Q: The target is UDP-glucose flavonoid, from Carex littledalei: MSNNRWCLFFMPIWPPGHTIPMVEAAKRLLQCNSTSSNSLSITFLLMQTPTADSMSSITESYLRSVDYLNLPINFQQLPAVKPPAQFDDPEEFITIFVQLHLPHVKDAIVASASKVAALVLDPFATSLIDLGNELNIPCYIFHTSNAAFLSLLLHLPNLDEKIKQ

The starting minibinder is: MEELMKLFKKLRKIFKDGDINEEVARLLEDAAREFEEELRRIFDDDDDDEEAEELYEIGDELMFMLIAYMMKAAANQ

Predicted structure:
């Protein structure tokens, strides 16, 4: 029985090139952690896409295939958010759209039965760093080619020390 | 992959020149369809990581183009 149960919250943006590599990294992290006495689960917070297109259906099929692996990975779809009507460029659109999810992300963190040890954020979701600071939860930015991120997380027992006061 | 790249070559020129018109919506639909077919092929064939990474970058570019198209359409309403 593990009394040191903790959870990592992952938040990608919706394109397959952001979601799929992040989920693959989560799978690899859990494989490395399988030799640890600590219990780890991962929750992905998924935004409903601001555009309807076939790209979301391919991502949904991929996520369903991951569920069949019976790993401690949970996919939580966040409540829908109305896309912004006013923005200067596509990067600003994404930034505002993510920011509008802040109350829903906060609700998910507060409602989590497991202690949320860290937020793993898409590079386009950095507006959520302020929420992590508010809740005293460290944030890590995931890059698709960032092997250093995986190396950092392989020492999961040290995360408890960083979270406590 | 060849058909997807031809569509993206056209789209990149249109967006660079700022000549966003009603043909763009059809080109974006066609590009999204081709992208989905290529993505499915890569998952079915277990292709190497380099091809998958390249396709992911194209998908990001498609996302930016779709958002930019929405900006133009909203401005013209």
């Amino acid at each position: 029985m593990s009394n040191n149960r903790w959870c990592l919250f992952f938040m990608p943006i919706w394109p397959p090139g952001h979601t799929i590599p992040m989920v693959e990294a989560a799978k690899r992290l859990l494989q490395c952690n399988s030799t640890s006495s600590n219990s780890l689960s991962i929750t992905f917070l998924l935004m409903q896409t601001p555009t309807a297109d076939s790209m979301s259906s391919i991502t949904e099929s991929y996520l369903r295939s991951v569920d069949y692996l019976n790993l401690p990975i949970n996919f939580q779809q966040l409540p829908a958010v109305k896309p912004p009507a006013q923005f200067d460029d596509p990067e600003e659109f994404i930034t505002i759209f993510v920011q509008l999810h802040l109350p829903h992300v906060k609700d998910a963190i507060v409602a989590s039965a497991s202690k949320v040890a860290a937020l793993v954020l898409d590079p386009f979701a950095t507006s959520l760093i302020d929420l992590g600071n508010e809740l005293n939860i460290p944030c890590y930015i995931f890059h698709t080619s960032n092997a250093a991120f995986l190396s950092l997380l392989l020492h999961l027992p040290n995360l408890d020390e960083k979270i406590k006061q | 992959m060849e058909e997807l790249m031809k569509l993206f070559k056209k789209l990149r020129k249109i967006f660079k020149d700022g000549d966003i018109n009603e043909e763009v919506a059809r080109l974006l639909e066609d590009a999204a369809r081709e992208f989905e077919e290529e993505l499915r092929r890569i998952f079915d064939d277990d292709d190497d990581d380099e091809e998958a990474e390249e396709l992911y970058e194209i998908g990001d570019e498609l996302m930016f183009m779709l958002i930019a198209y929405m900006m133009k359409a909203a401005a013209n309403q």

A: All the structures and binding effects here are inferred by computation, not observed.

Q: The first trial is Y56W/I67L. Is it predicted to gain or lose affinity against the starting design?

A: It loses predicted affinity. Binder Y56 rests on the target's P16, G17 and P21, while binder I67 sits among the target's F87, P90, F93 and I94. Both are in the binder's third helix. The variant has no reliable modelled placement, so its contacts are unknown. A larger ring or a differently branched side chain could spoil the fit, but the trial cannot separate them. Neither swap is kept.

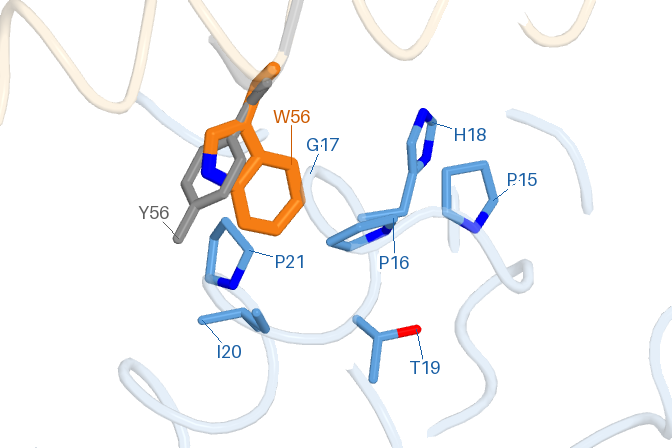
Y56W, overlaid on the earlier pose near target P16, G17 and P21, with the old side chain gray, the new one orange and target residues blue. Throughout, dashed lines are the polar contacts of just the one model drawn; the text counts only contacts that most of the models share.

Q: Does modelled binding survive E36V/F43L intact?

A: Yes, and it improves. In the binder's second helix, E36 touches target I58, whereas V36 also reaches S54 and M55. Replacing F43 with leucine shifts its contact from target I20 to I58, and binder L66 picks up target D53. The smaller side chains may let this helix settle better around I58, though neither swap can take the credit alone. This becomes the working design.

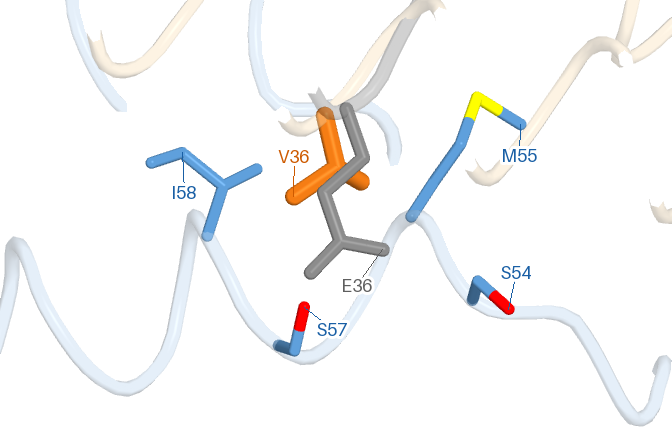
E36V beside target S54, M55, S57 and I58.

Q: Is V36T/R40L/I67M expected to be a stronger binder than the working design?

A: No, far weaker. Binder V36 and R40 both lean on target I58, and I67 fills the hydrophobic patch around target F87 and F93. The swaps add a hydroxyl, remove a positive charge and replace a compact branched side chain with a flexible one. No dependable bound structure emerges to show which matters, and all are dropped.

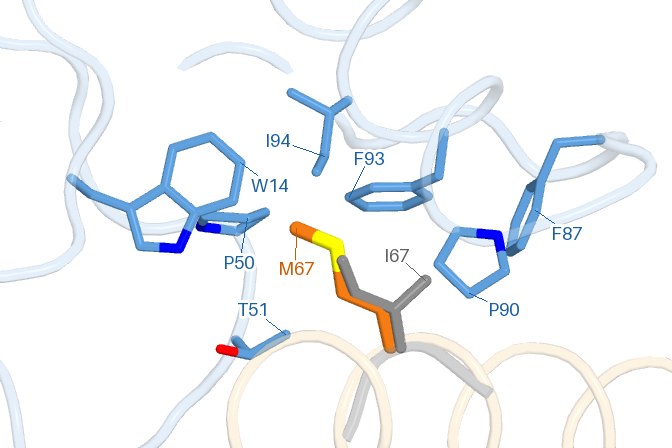
I67M, overlaid on the earlier pose near target F87, P90, F93 and I94.

Q: Does Y56W on its own gain or lose predicted affinity?

A: It loses a great deal, and the variant cannot be placed on the target with confidence. Tyrosine lies against target P16, G17 and P21, where proline rings and exposed backbone suit a flat aromatic face. Tryptophan is flat too, but larger, so it may lack room among its present neighbours. The working design keeps Y56.

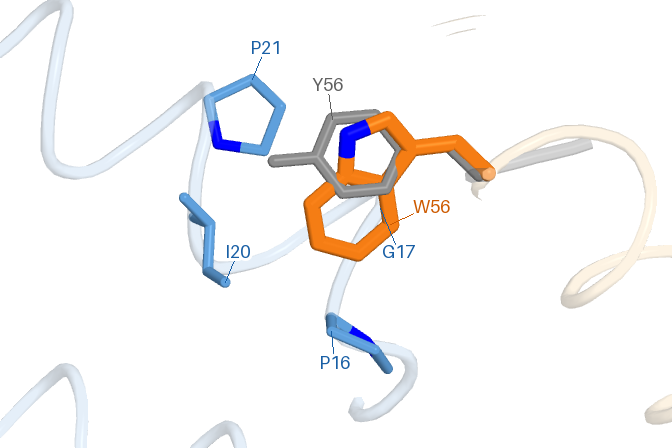
Y56W, overlaid on the earlier pose beside target P16, G17, I20 and P21.

Q: How does modelled binding hold up under D60S/F64I?

A: It weakens sharply. Binder D60 hydrogen-bonds to target H18, and F64 nestles against target P90, I94 and F124. The variant's placement is too uncertain to give new contacts. Serine may be too short to reach the histidine, and isoleucine may cover less of the hydrophobic surface than a ring does. Either could explain the loss, and both original residues stay.

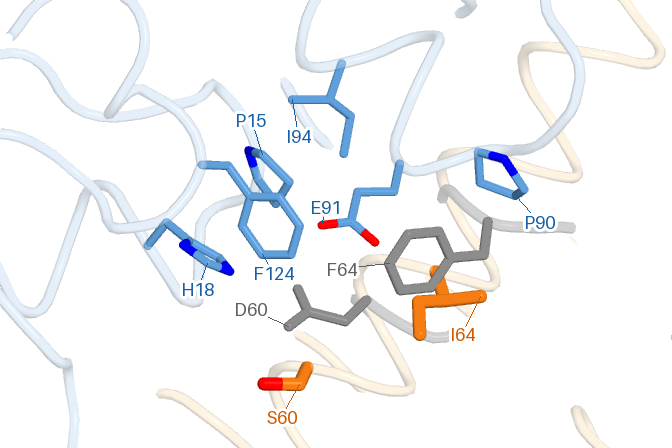
D60S/F64I near target H18, P90, I94 and F124.

Q: Is E29D predicted to bind more strongly than the working design?

A: Yes, more strongly. Binder E29, in the second helix, hydrogen-bonds to target S54. Aspartate keeps the charge on a shorter side chain and only grazes that serine. The contacts don't explain the gain, but they suggest this hydrogen bond is dispensable. D29 joins the working design.

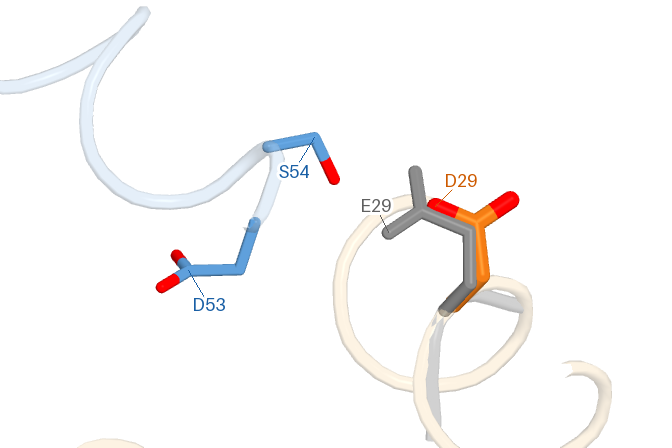
E29D near target D53 and S54.

Q: Which way does R33Q/L39M move the predicted affinity?

A: Neither way to speak of. Binder position 33 just brushes target S54 as either arginine or glutamine. L39 touches target P16 and I58, while methionine retains only I58. That suggests the second helix can spare this contact with P16, as well as the charge at 33. The working design is unchanged.

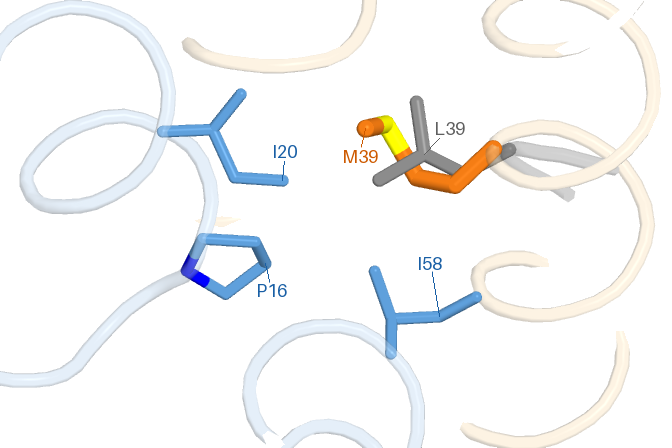
L39M beside target P16, I20 and I58.

Q: Does computed binding come through A74N intact?

A: Yes, and it improves. Position 74 lies near the end of the binder's third helix, and neither alanine nor the more polar asparagine makes lasting contact with the target. The contacts offer no reason for the improvement. N74 is carried forward.

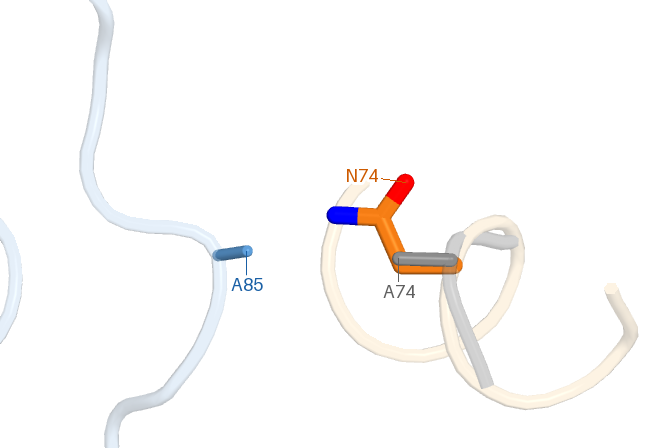
A74N with target A85.

Q: Is F35Y a stronger binder in the predictions?

A: No, about equivalent. In the binder's second helix, either ring sits against target P16 and M55, and with tyrosine present, binder V36 also touches M55. The shared aromatic ring seems to do the work, with no evident benefit from the added hydroxyl. F35 stays.

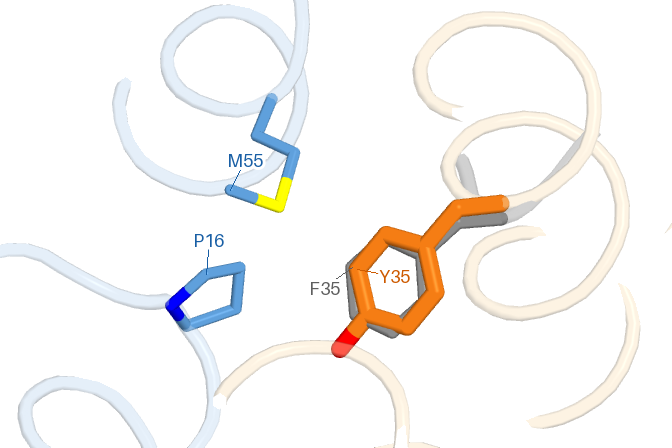
F35Y beside target P16 and M55.

Q: Does L39V/E53Q/Y56W gain or lose expected affinity?

A: It shows neither gain nor loss. Binder W56 now has a definite place, covering target P16, G17, I20 and P21 just as tyrosine does in the working design. V39 keeps target I58 but gives up P16, and binder L43 gains target I20 and Y62. Binder E53 has no persistent contact, and Q53 only skims target T144.

The contrast with Y56W alone is instructive. Since L39 and Y56 both touch P16, shrinking 39 plausibly makes room for tryptophan. That is an inference, because E53Q, D29 and N74 also distinguish this variant from the earlier one. The swaps are not adopted.

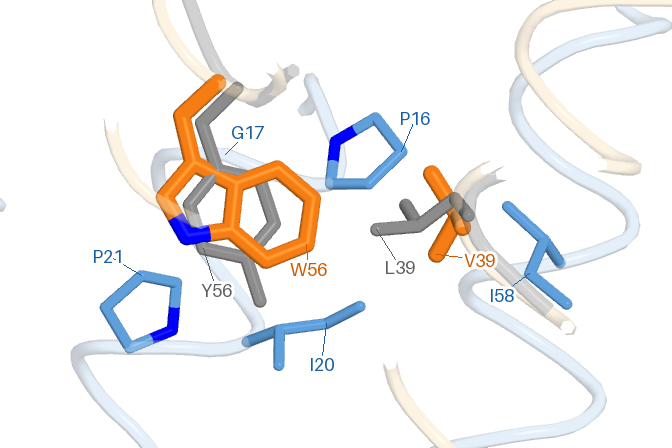
L39V and Y56W near target P16, G17, I20, P21 and I58.

Q: Does predicted binding survive E53Q/M70I?

A: No, it weakens greatly. Binder M70, in the third helix, spans target T51 and F93, but isoleucine reaches only T51. Q53 again makes glancing contact with target T144. Methionine's long, flexible side chain suits an aromatic neighbour, so losing F93 is the likelier cause, especially as E53Q is tolerated in the previous trial. Neither swap is tested alone, and neither is kept.

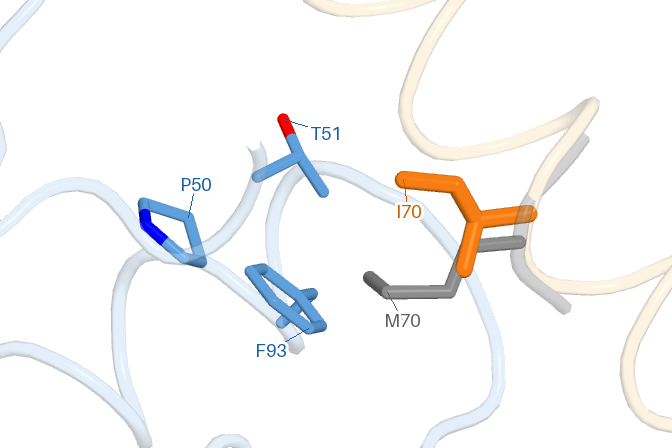
M70I beside target P50, T51 and F93.

Q: Is L39V/Y56W/M71K modelled as a stronger binder than the working design?

A: Yes, stronger. Binder V39 again keeps target I58 and releases P16, W56 covers the surface from P16 to P21, and L43 gains target I20 and Y62. At binder position 71, methionine simply rests on target F87. Lysine preserves that contact and adds hydrogen bonding to the backbone of F87 and D88.

Lysine suits such a loop, with a hydrocarbon stem for the ring and an amino group for exposed carbonyls. It may account for the gain, although this variant also differs from the tied L39V/E53Q/Y56W in retaining E53. All three swaps enter the working design.

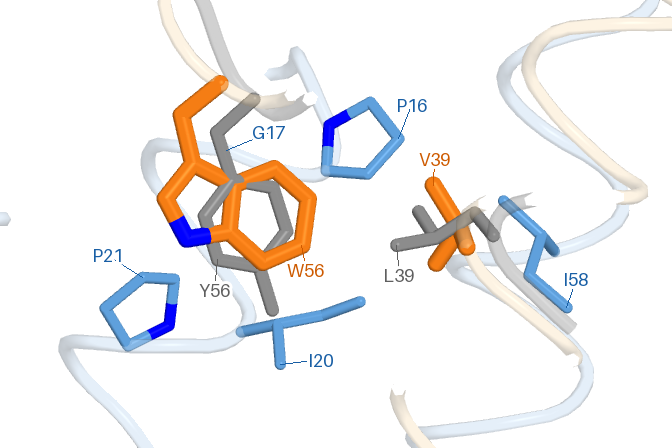
L39V and Y56W beside target P16, G17, I20, P21 and I58.

Q: Is V36D predicted to raise or lower affinity?

A: Neither. Binder position 36 touches target I58 as valine and still does as aspartate. Tolerance of a charge suggests the site is partly exposed to solvent, so the earlier gain from E36V/F43L need not reflect a demand for a hydrophobic residue here. V36 remains.

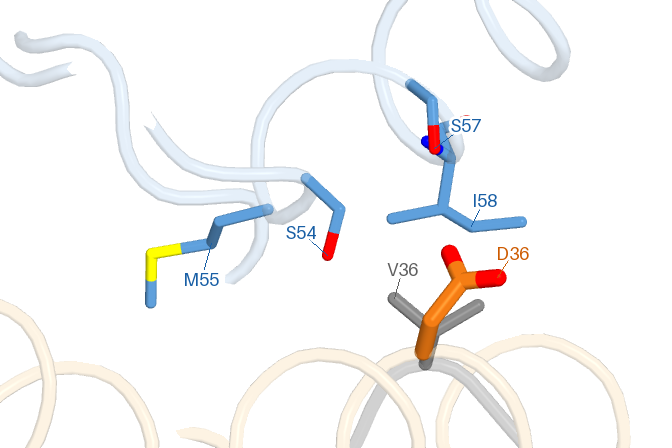
V36D near target S54, M55, S57 and I58.

Q: Does R40F/M63L leave modelled binding intact?

A: No, it becomes far weaker. Binder R40 lies on target I58, whereas F40 turns to I20 and Y62. Binder M63 fits against target I13, W14, P15 and I94, and leucine loses I13. Elsewhere, binder L43 loses target Y62 and L66 loses T51, although D29 gains a hydrogen bond to S54. The new ring may displace L43, and leucine may lack methionine's reach, but their effects cannot be separated. Both swaps are discarded.

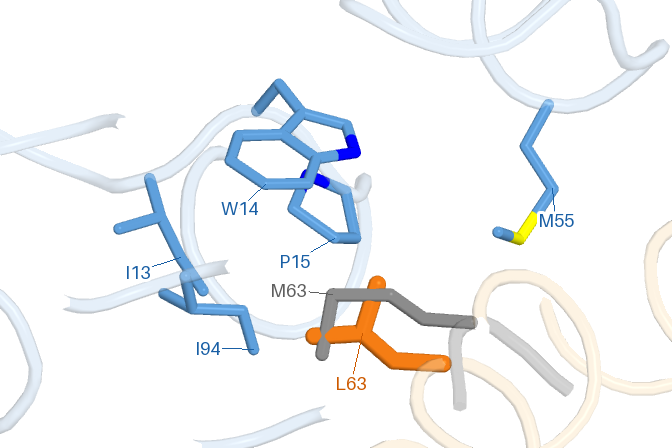
M63L beside target I13, W14, P15, M55 and I94.

Q: Is A52I expected to bind more strongly?

A: No, about the same. Binder position 52 has no sustained target contact with either side chain, so the extra hydrophobic bulk apparently has nothing on the target to cover. Binder L43 loses target Y62 without a clear penalty. A52 stays.

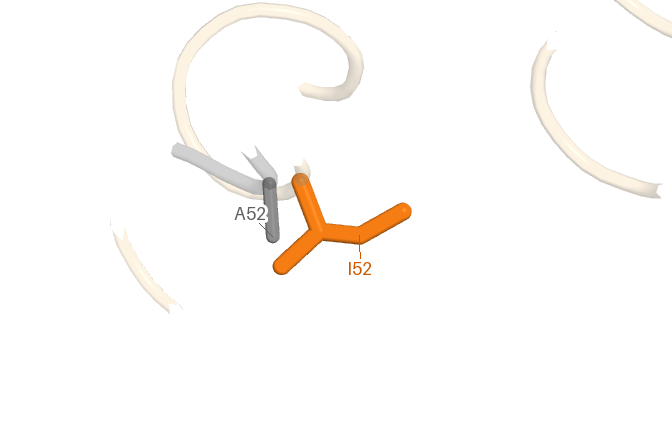
A52I, with no target residue close enough to be drawn.

Q: Which design is best overall?

A: The one carrying E29D/E36V/L39V/F43L/Y56W/M71K/A74N. It is predicted to bind far better than the start, with a confidently modelled interface. Its sequence is: MEELMKLFKKLRKIFKDGDINEEVARLLDDAAREFVEEVRRILDDDDDDEEAEELWEIGDELMFMLIAYMKKANANQ

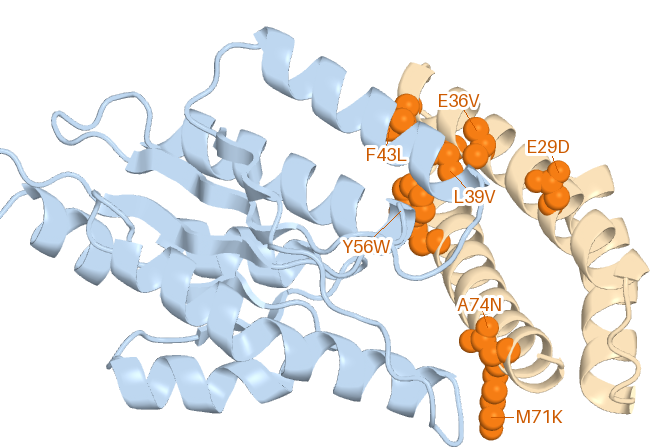
The final complex, with the target pale blue, the binder pale orange and side chains that differ from the start as orange spheres.

Q: What does this target want from a binder?

A: The predictions favor a largely hydrophobic face on the third helix, with a few well-placed polar groups. Binder 56 takes an aromatic ring against target P16 and P21, with tryptophan accepted only in designs that also have V39. D60 hydrogen-bonds to target H18, M63 reaches target I13 through P15, and F64, I67 and M70 cover the patch formed by target P90, F93 and I94. K71 offers hydrogen bonding to the backbone of target F87 and D88.

On the second helix, they favor an aromatic ring at 35 against target P16 and M55, with V39, R40 and L43 gathered around target I58. Position 36 accepts valine or aspartate. D29 and N74 help for reasons the contacts leave open.

They disfavor tryptophan at 56 while 39 is leucine. Variants that alter D60, M63, F64, I67, M70 or R40 also all fare worse, so those residues are best preserved, although each is changed only alongside other swaps.